# Nanobody mutants against a plasmid stabilization system protein

The target was a plasmid stabilization system protein from Methanomicrobiaceae.

Target sequence: MAFRLSYSSSARHALKKIPREISLRLVSELKSLAEEKDPAFFLKNLHGFDNPPLYSLRIGRYRAVMSVLDDVMIIHVIEIGHRSSVYRRF

Starting nanobody (VHH), numbered sequentially: QVKLEESGGGLVQAGGSLRLSCAASGSVSSIQNVGWFRQAPGKEREFVADIFSRTGSTYYADSVKGRFTIYRDNYKNTVYLQMNSLKPEDTAVYYCNAELQRTDDEYWGQGTQVTVSS

Co-folded model of the target and the binder:
Amino acid sequence: MAFRLSYSSSARHALKKIPREISLRLVSELKSLAEEKDPAFFLKNLHGFDNPPLYSLRIGRYRAVMSVLDDVMIIHVIEIGHRSSVYRRF
Amino acid sequence: QVKLEESGGGLVQAGGSLRLSCAASGSVSSIQNVGWFRQAPGKEREFVADIFSRTGSTYYADSVKGRFTIYRDNYKNTVYLQMNSLKPEDTAVYYCNAELQRTDDEYWGQGTQVTVSS
Repeated sequence: MAFRLSYSSSARHALKKIPREISLRLVSELKSLAEEKDPAFFLKNLHGFDNPPLYSLRIGRYRAVMSVLDDVMIIHVIEIGHRSSVYRRF
Repeated sequence: QVKLEESGGGLVQAGGSLRLSCAASGSVSSIQNVGWFRQAPGKEREFVADIFSRTGSTYYADSVKGRFTIYRDNYKNTVYLQMNSLKPEDTAVYYCNAELQRTDDEYWGQGTQVTVSS
């Protein structure tokens, strides 16, 4: 069974602000990942987060940060920037 | 571990073309994505192009879209950046980057200089 893909209000807001072509490709990549049996297998771990673990996917100049638990992928943040600035939101 | 080695940089006149190579060795099956970044003197390193191992999907910075193409040869474990219609503002050191699956590891190549003369 595929993972349910959910976006935080922050991630939904970011998707509206970035160029439409990029947001469509981001969503398409994340949907494809959610169809995997184990999405976390294909994702970069974020150091310092293990309860729960957080994962990231670089998509162009943007980075999506997510959790993968049970049958749900929750996209918490999508933004431009250095990894440390992304970490501060958690 | 992954080692990345760039090649293919050089001097070219505006309007010309170059192809950069990023040869990967080591734990290449663990690579999530390979990207190209560039840094001009006095400027921040900026994203150029990215390709994902799982899907082969590609992403480009607006400044290079339509002129640059990223692609891979999985047999050689090499990612290429074909750069066409080069402009003086494309002058920079180009860096290859790989991010790994299931770890917080990433690796950078040493960089290769691209100089576009007018």

Every structure and binding outcome here came from computational prediction, and none was measured.

## 1. S57G and L100M

Once S57G and L100M were made, the predicted interaction with the target was strengthened. In CDR2, S57 had hydrogen-bonded to target E29, which glycine only brushed. In CDR3, L100 had grazed target K44, and methionine made similarly faint contact with target L43 and K44. These contacts did not explain the gain, and neither mutation was tested alone. This mutant became the working design.

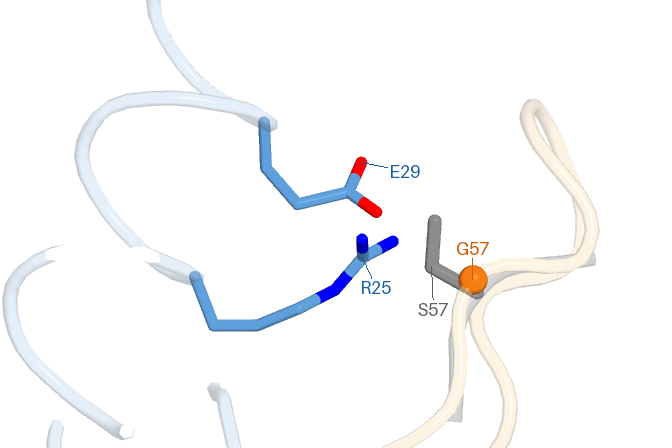
S57G near target R25 and E29, with the old side chain in gray, the new residue in orange and target residues in blue. Dashes in these pictures mark polar contacts in a single prediction; the text counts only contacts that most of the models share.

## 2. R102W and D104S

R102W and D104S rendered the binder less potent in prediction than the working design, and were dropped. Tryptophan kept the contacts that CDR3 residue R102 had made with target F41 and L43. Serine still lay against target H47 but lacked the aspartate's salt bridges to target K44 and R83. Lost charge alone was a doubtful explanation, since the bulky tryptophan arrived with it.

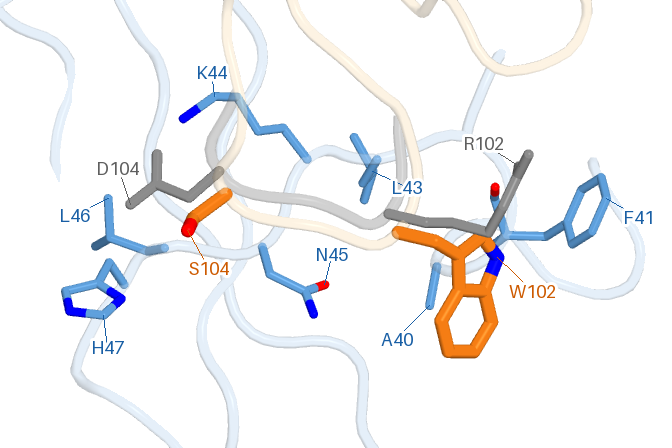
R102W and D104S beside target F41, L43, K44, N45 and H47.

## 3. F52L

When F52L was applied, binding was predicted to strengthen. This CDR2 phenylalanine had rested against target E29 and L57, and leucine reached target I59 as well. Nearby, binder N33 gained a hydrogen bond to target R58, while binder F47 and D50 settled against target R61 and G60, respectively. The smaller side chain probably let the surfaces fit more closely. F52L joined the working design.

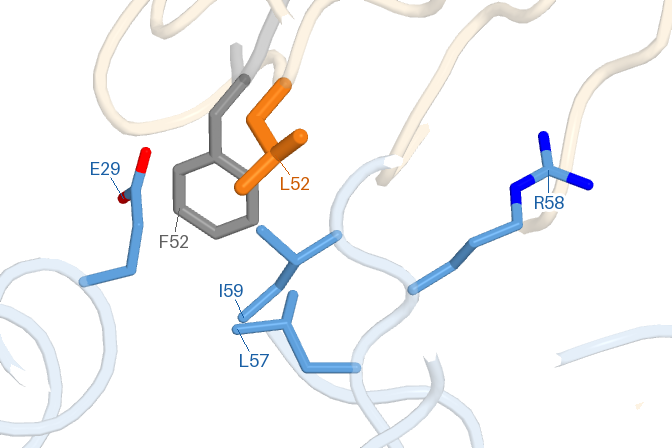
F52L among target E29, L57, R58 and I59.

## 4. Y59R

With Y59R, the complex was predicted to form far less readily. The CDR2 tyrosine had lain across target R25, E29, I59 and G60 and hydrogen-bonded to E29. The mutant could not be placed reliably on the target, so its contacts were unknown. Losing the ring and bringing a positive charge near target R25 were plausible causes. Y59 stayed.

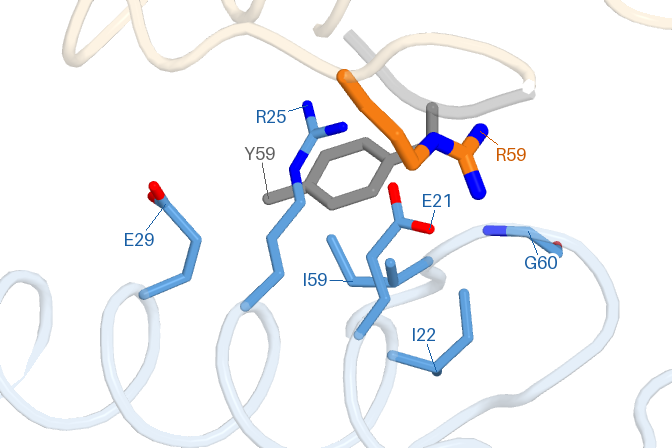
Y59R with target E21, R25, E29, I59 and G60.

## 5. D50N

Once D50N was made, the predicted interaction stayed about as strong as in the working design. Like the aspartate, asparagine at this CDR2 position hydrogen-bonded to the backbone of target G60, although binder N33 and F37 lost contacts with target R58. The negative charge therefore seemed dispensable. The working design kept D50.

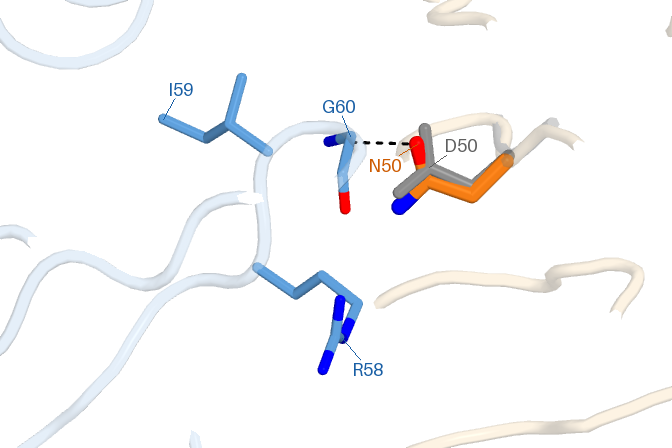
D50N next to target R58, I59 and G60.

## 6. G57K

G57K made the binder far less potent in prediction and was discarded. Glycine had only skimmed target E29, whereas lysine hydrogen-bonded to target S28. Meanwhile, binder L52 came away from target I59, and binder T55 no longer packed against target E29. A long side chain here may have pushed CDR2 out of its close fit.

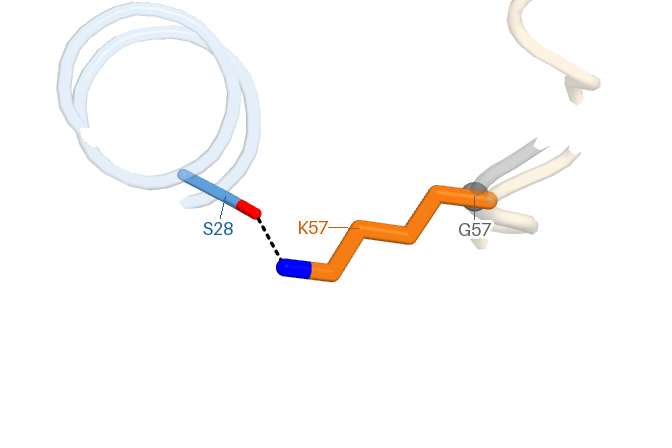
G57K and target S28, with the earlier binder superimposed on the new pose.

## 7. D50R

When D50R was applied, binding was expected to weaken. Arginine preserved the hydrogen bond to the target G60 backbone but pressed its positive charge close to target R58, which lost contacts with binder N33 and F37. Neutral asparagine had shed those same contacts without penalty, so repulsion or crowding was the likelier cause. D50 was retained.

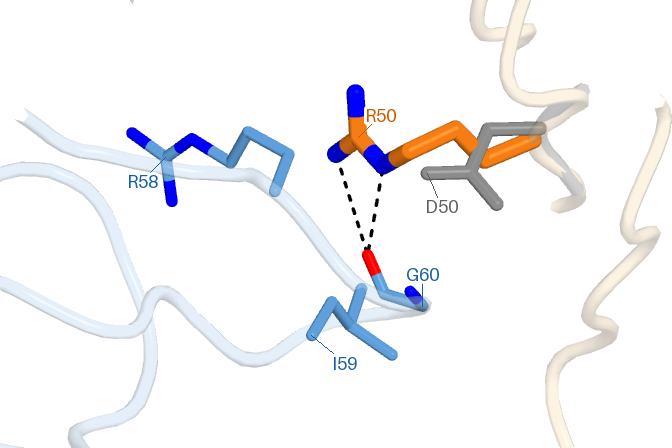
D50R beside target R58, I59 and G60.

## 8. N97Q and D104A

With N97Q and D104A, the modelled complex formed about as readily as before. Glutamine took over the asparagine's hydrogen bond to target R58, and alanine leaned on target H47 as aspartate had. Both CDR3 positions thus kept their roles, suggesting that position 104 needed no acid. Neither mutation was carried forward.

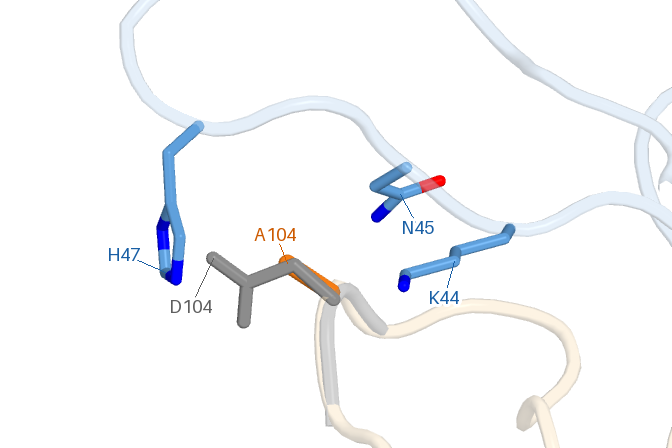
D104A near target K44, N45 and H47.

## 9. L52I

Once L52I was made, predicted binding was essentially preserved. Isoleucine kept the leucine's packing against target E29 and I59, though not L57, and binder N33 lost a hydrogen bond to target R58. Either medium-sized aliphatic side chain appeared to suit this patch. Leucine remained in the working design.

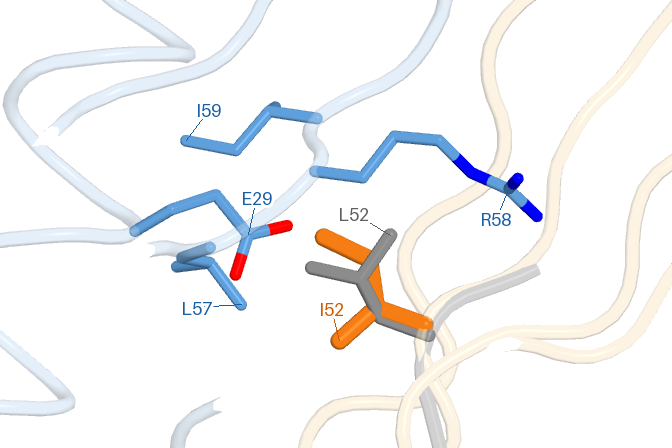
L52I among target E29, L57, R58 and I59.

## 10. Y59S

Y59S lowered the binder's predicted potency and was set aside. Serine hydrogen-bonded to the target G60 backbone but gave up the tyrosine's broad contact with target R25, E29 and I59. Binder N33 also loosened its hold on target R58. Together with Y59R, this suggested that the site favored a ring able to cover both helix and strand.

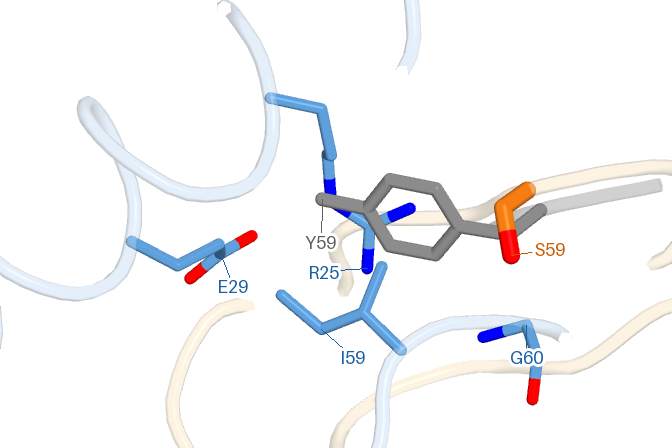
Y59S with target R25, E29, I59 and G60.

## 11. T103S

When T103S was applied, binding was expected to persist nearly unchanged. This CDR3 residue paired with target N45 through a hydrogen bond between backbones, which serine made too. The threonine's methyl group apparently added little. The working design kept T103.

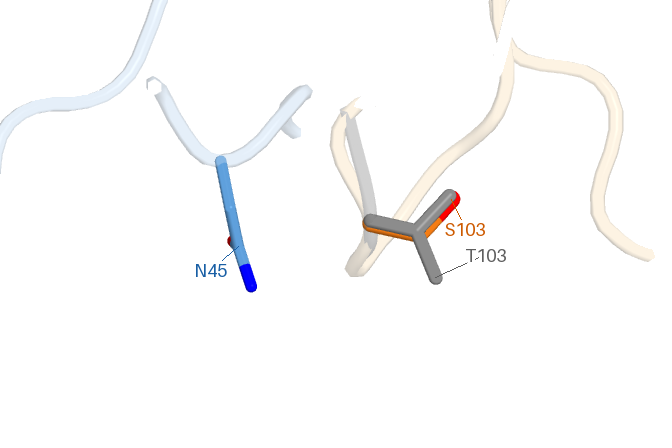
T103S opposite target N45.

## 12. D50S and L52F

With D50S and L52F, the complex was computed to form far less readily. Serine lost the aspartate's hydrogen bond to target G60 and scarcely reached that residue. Phenylalanine kept the leucine's partners and also met target R58, while binder N33 lost contacts there. Undoing F52L probably accounted for part of the drop, and the short serine may have deepened it. Both were rejected.

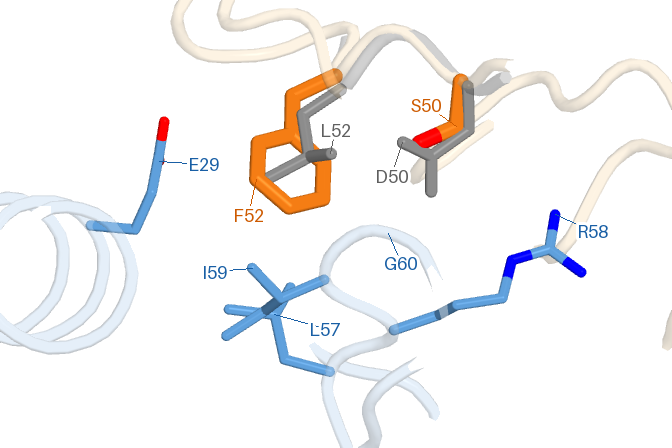
D50S and L52F by target E29, L57, R58, I59 and G60.

## 13. T55K

Once T55K was made, the predicted interaction remained about level with the working design. The CDR2 threonine had packed against and hydrogen-bonded to target E29, whereas lysine merely grazed target S32. That link to E29 seemed expendable, perhaps because binder L52 and Y59 also engaged it. T55K was not adopted.

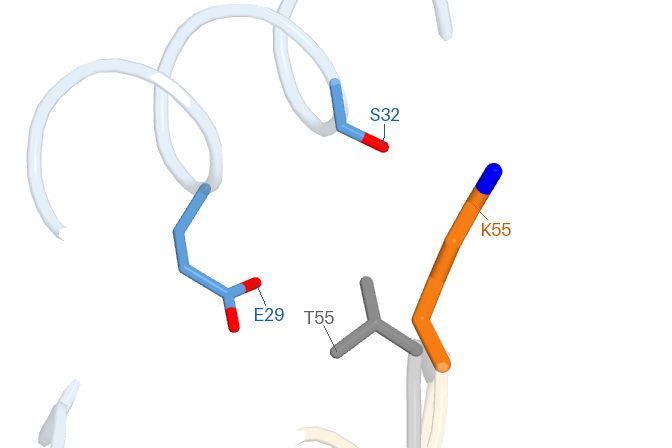
T55K near target E29 and S32.

## 14. G35I and L52T

G35I and L52T left the binder less potent in prediction, and neither was kept. In CDR1, isoleucine packed against target R58, which glycine had hardly reached, but binder F37 lost its contact there. Threonine at 52 retained target E29 while losing L57 and I59. Either crowding around target R58 or reduced hydrophobic packing could have been responsible.

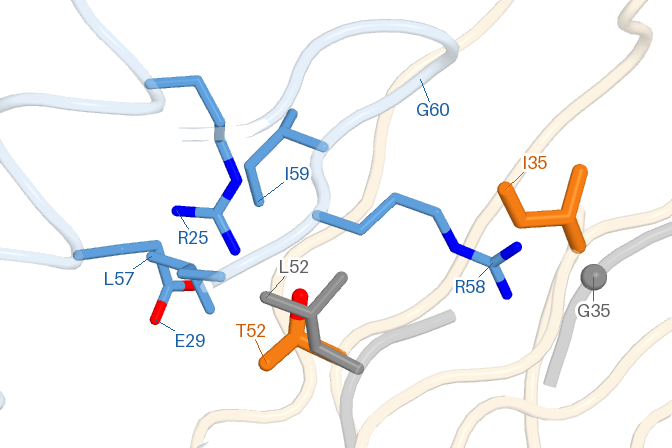
G35I and L52T with target E29, L57, R58 and I59.

## 15. Q32D

When Q32D was applied, binding was predicted to weaken sharply. The CDR1 glutamine had hydrogen-bonded to the backbones of target F42, S56 and R58 and rested on target L57. No dependable binding arrangement emerged for the mutant. Aspartate is shorter and lacks the amide's hydrogen-bond donor, so it probably could not replace this anchor. Q32 stayed.

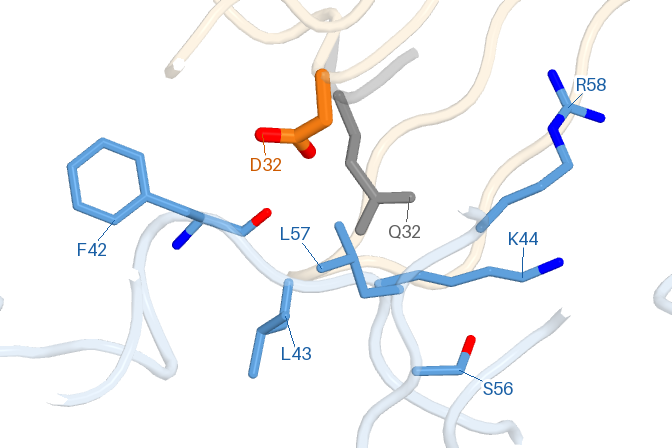
Q32D superimposed on the earlier design's pose, near target F42, S56, L57 and R58.

## 16. R54K and D104K

With R54K and D104K, the complex was predicted to form about as readily as before. In CDR2, K54 kept the arginine's salt bridge to target E36, hydrogen bond to target S32 and packing against target L33 and F42. Binder D104 had rested only on target H47, while K104 also reached target K44, N45 and L46 and formed a salt bridge with the target's D50. The added contacts brought no net gain, and the pair was not adopted.

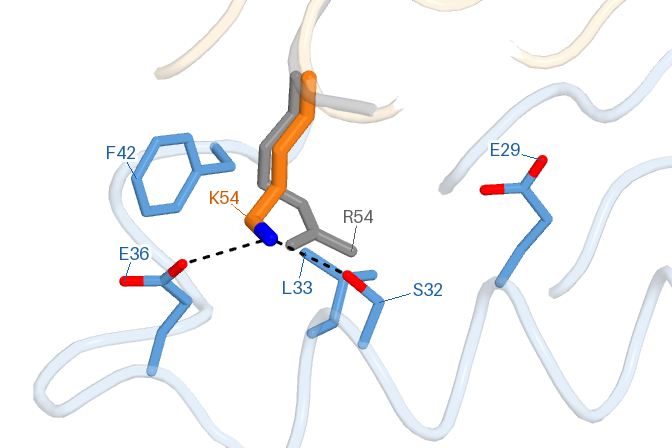
R54K among target E29, S32, L33, E36 and F42.

## 17. N33E and R102I

Once N33E and R102I were made, the predicted interaction was severely undermined. In CDR1, glutamate traded the asparagine's hold on target R58 for a hydrogen bond to the target G60 backbone. In CDR3, isoleucine lost the arginine's hydrogen bonds to target F41, L43 and N45. The binder shifted, pulling its Q32 away from target F42, S56 and L57. Either mutation could have driven this, and both were discarded.

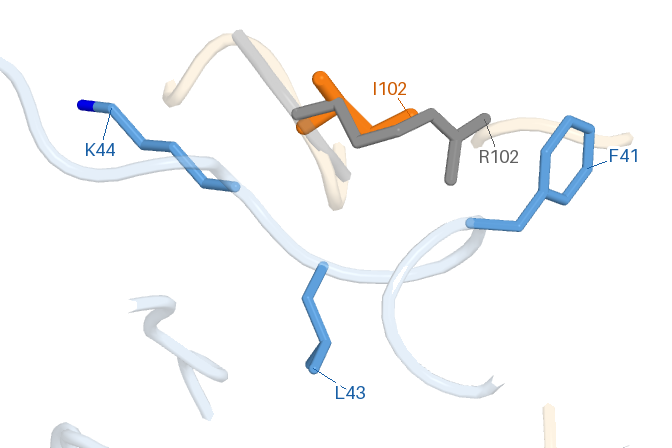
R102I near target F41, L43 and K44, with the earlier binder superimposed on the new pose.

## 18. S30D and T103S

S30D and T103S left predicted potency about equal to that of the working design. Neither serine nor aspartate at CDR1 position 30 made lasting contact with the target, and S103 again kept the backbone pairing with target N45. Neither side chain seemed important to the interface, and the working design was unchanged.

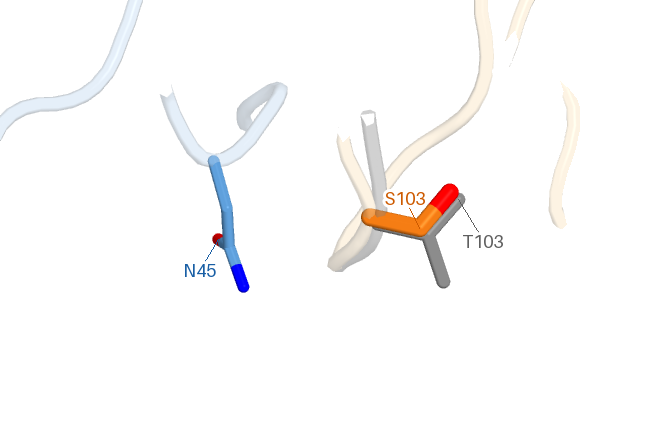
T103S beside target N45.

## The final design

The best design carried F52L, S57G and L100M, and was predicted to bind far better than the starting nanobody.

Final sequence: QVKLEESGGGLVQAGGSLRLSCAASGSVSSIQNVGWFRQAPGKEREFVADILSRTGGTYYADSVKGRFTIYRDNYKNTVYLQMNSLKPEDTAVYYCNAEMQRTDDEYWGQGTQVTVSS

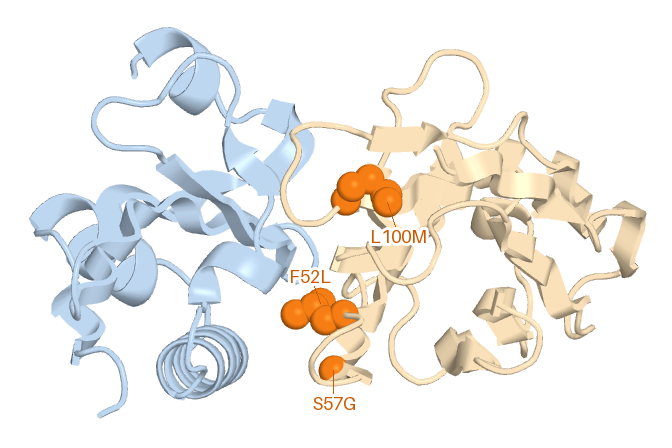
The final complex, with the target in pale blue, the binder in pale orange and side chains that differ from the start as orange spheres.

## What the predictions favored

The predictions favored a binder that surrounded target R58 with Q32, N33, F37, N97 and the salt-bridging E99. The long, neutral amide of binder Q32 appeared especially valuable for reaching the target backbone. Binder position 50 suited aspartate or asparagine, either of which could bond to target G60.

Where CDR2 met the target's helix and strand, the preferred residues were leucine or isoleucine at 52, tyrosine at 59, a very small residue at 57, and arginine or lysine at 54 facing target E36. In CDR3, R102 and T103 held target F41 to N45 largely through backbone bonds. Both mutants that replaced R102 fared worse, although each carried another mutation. Binder positions 30, 55, 103 and 104 tolerated substitutions.

The predictions argued against aspartate at binder position 32, arginine at 50, lysine at 57, and losing the ring at 59. Phenylalanine at 52 was also disfavored, while D50S, L52T, G35I and N33E were suspect but were tested only in pairs.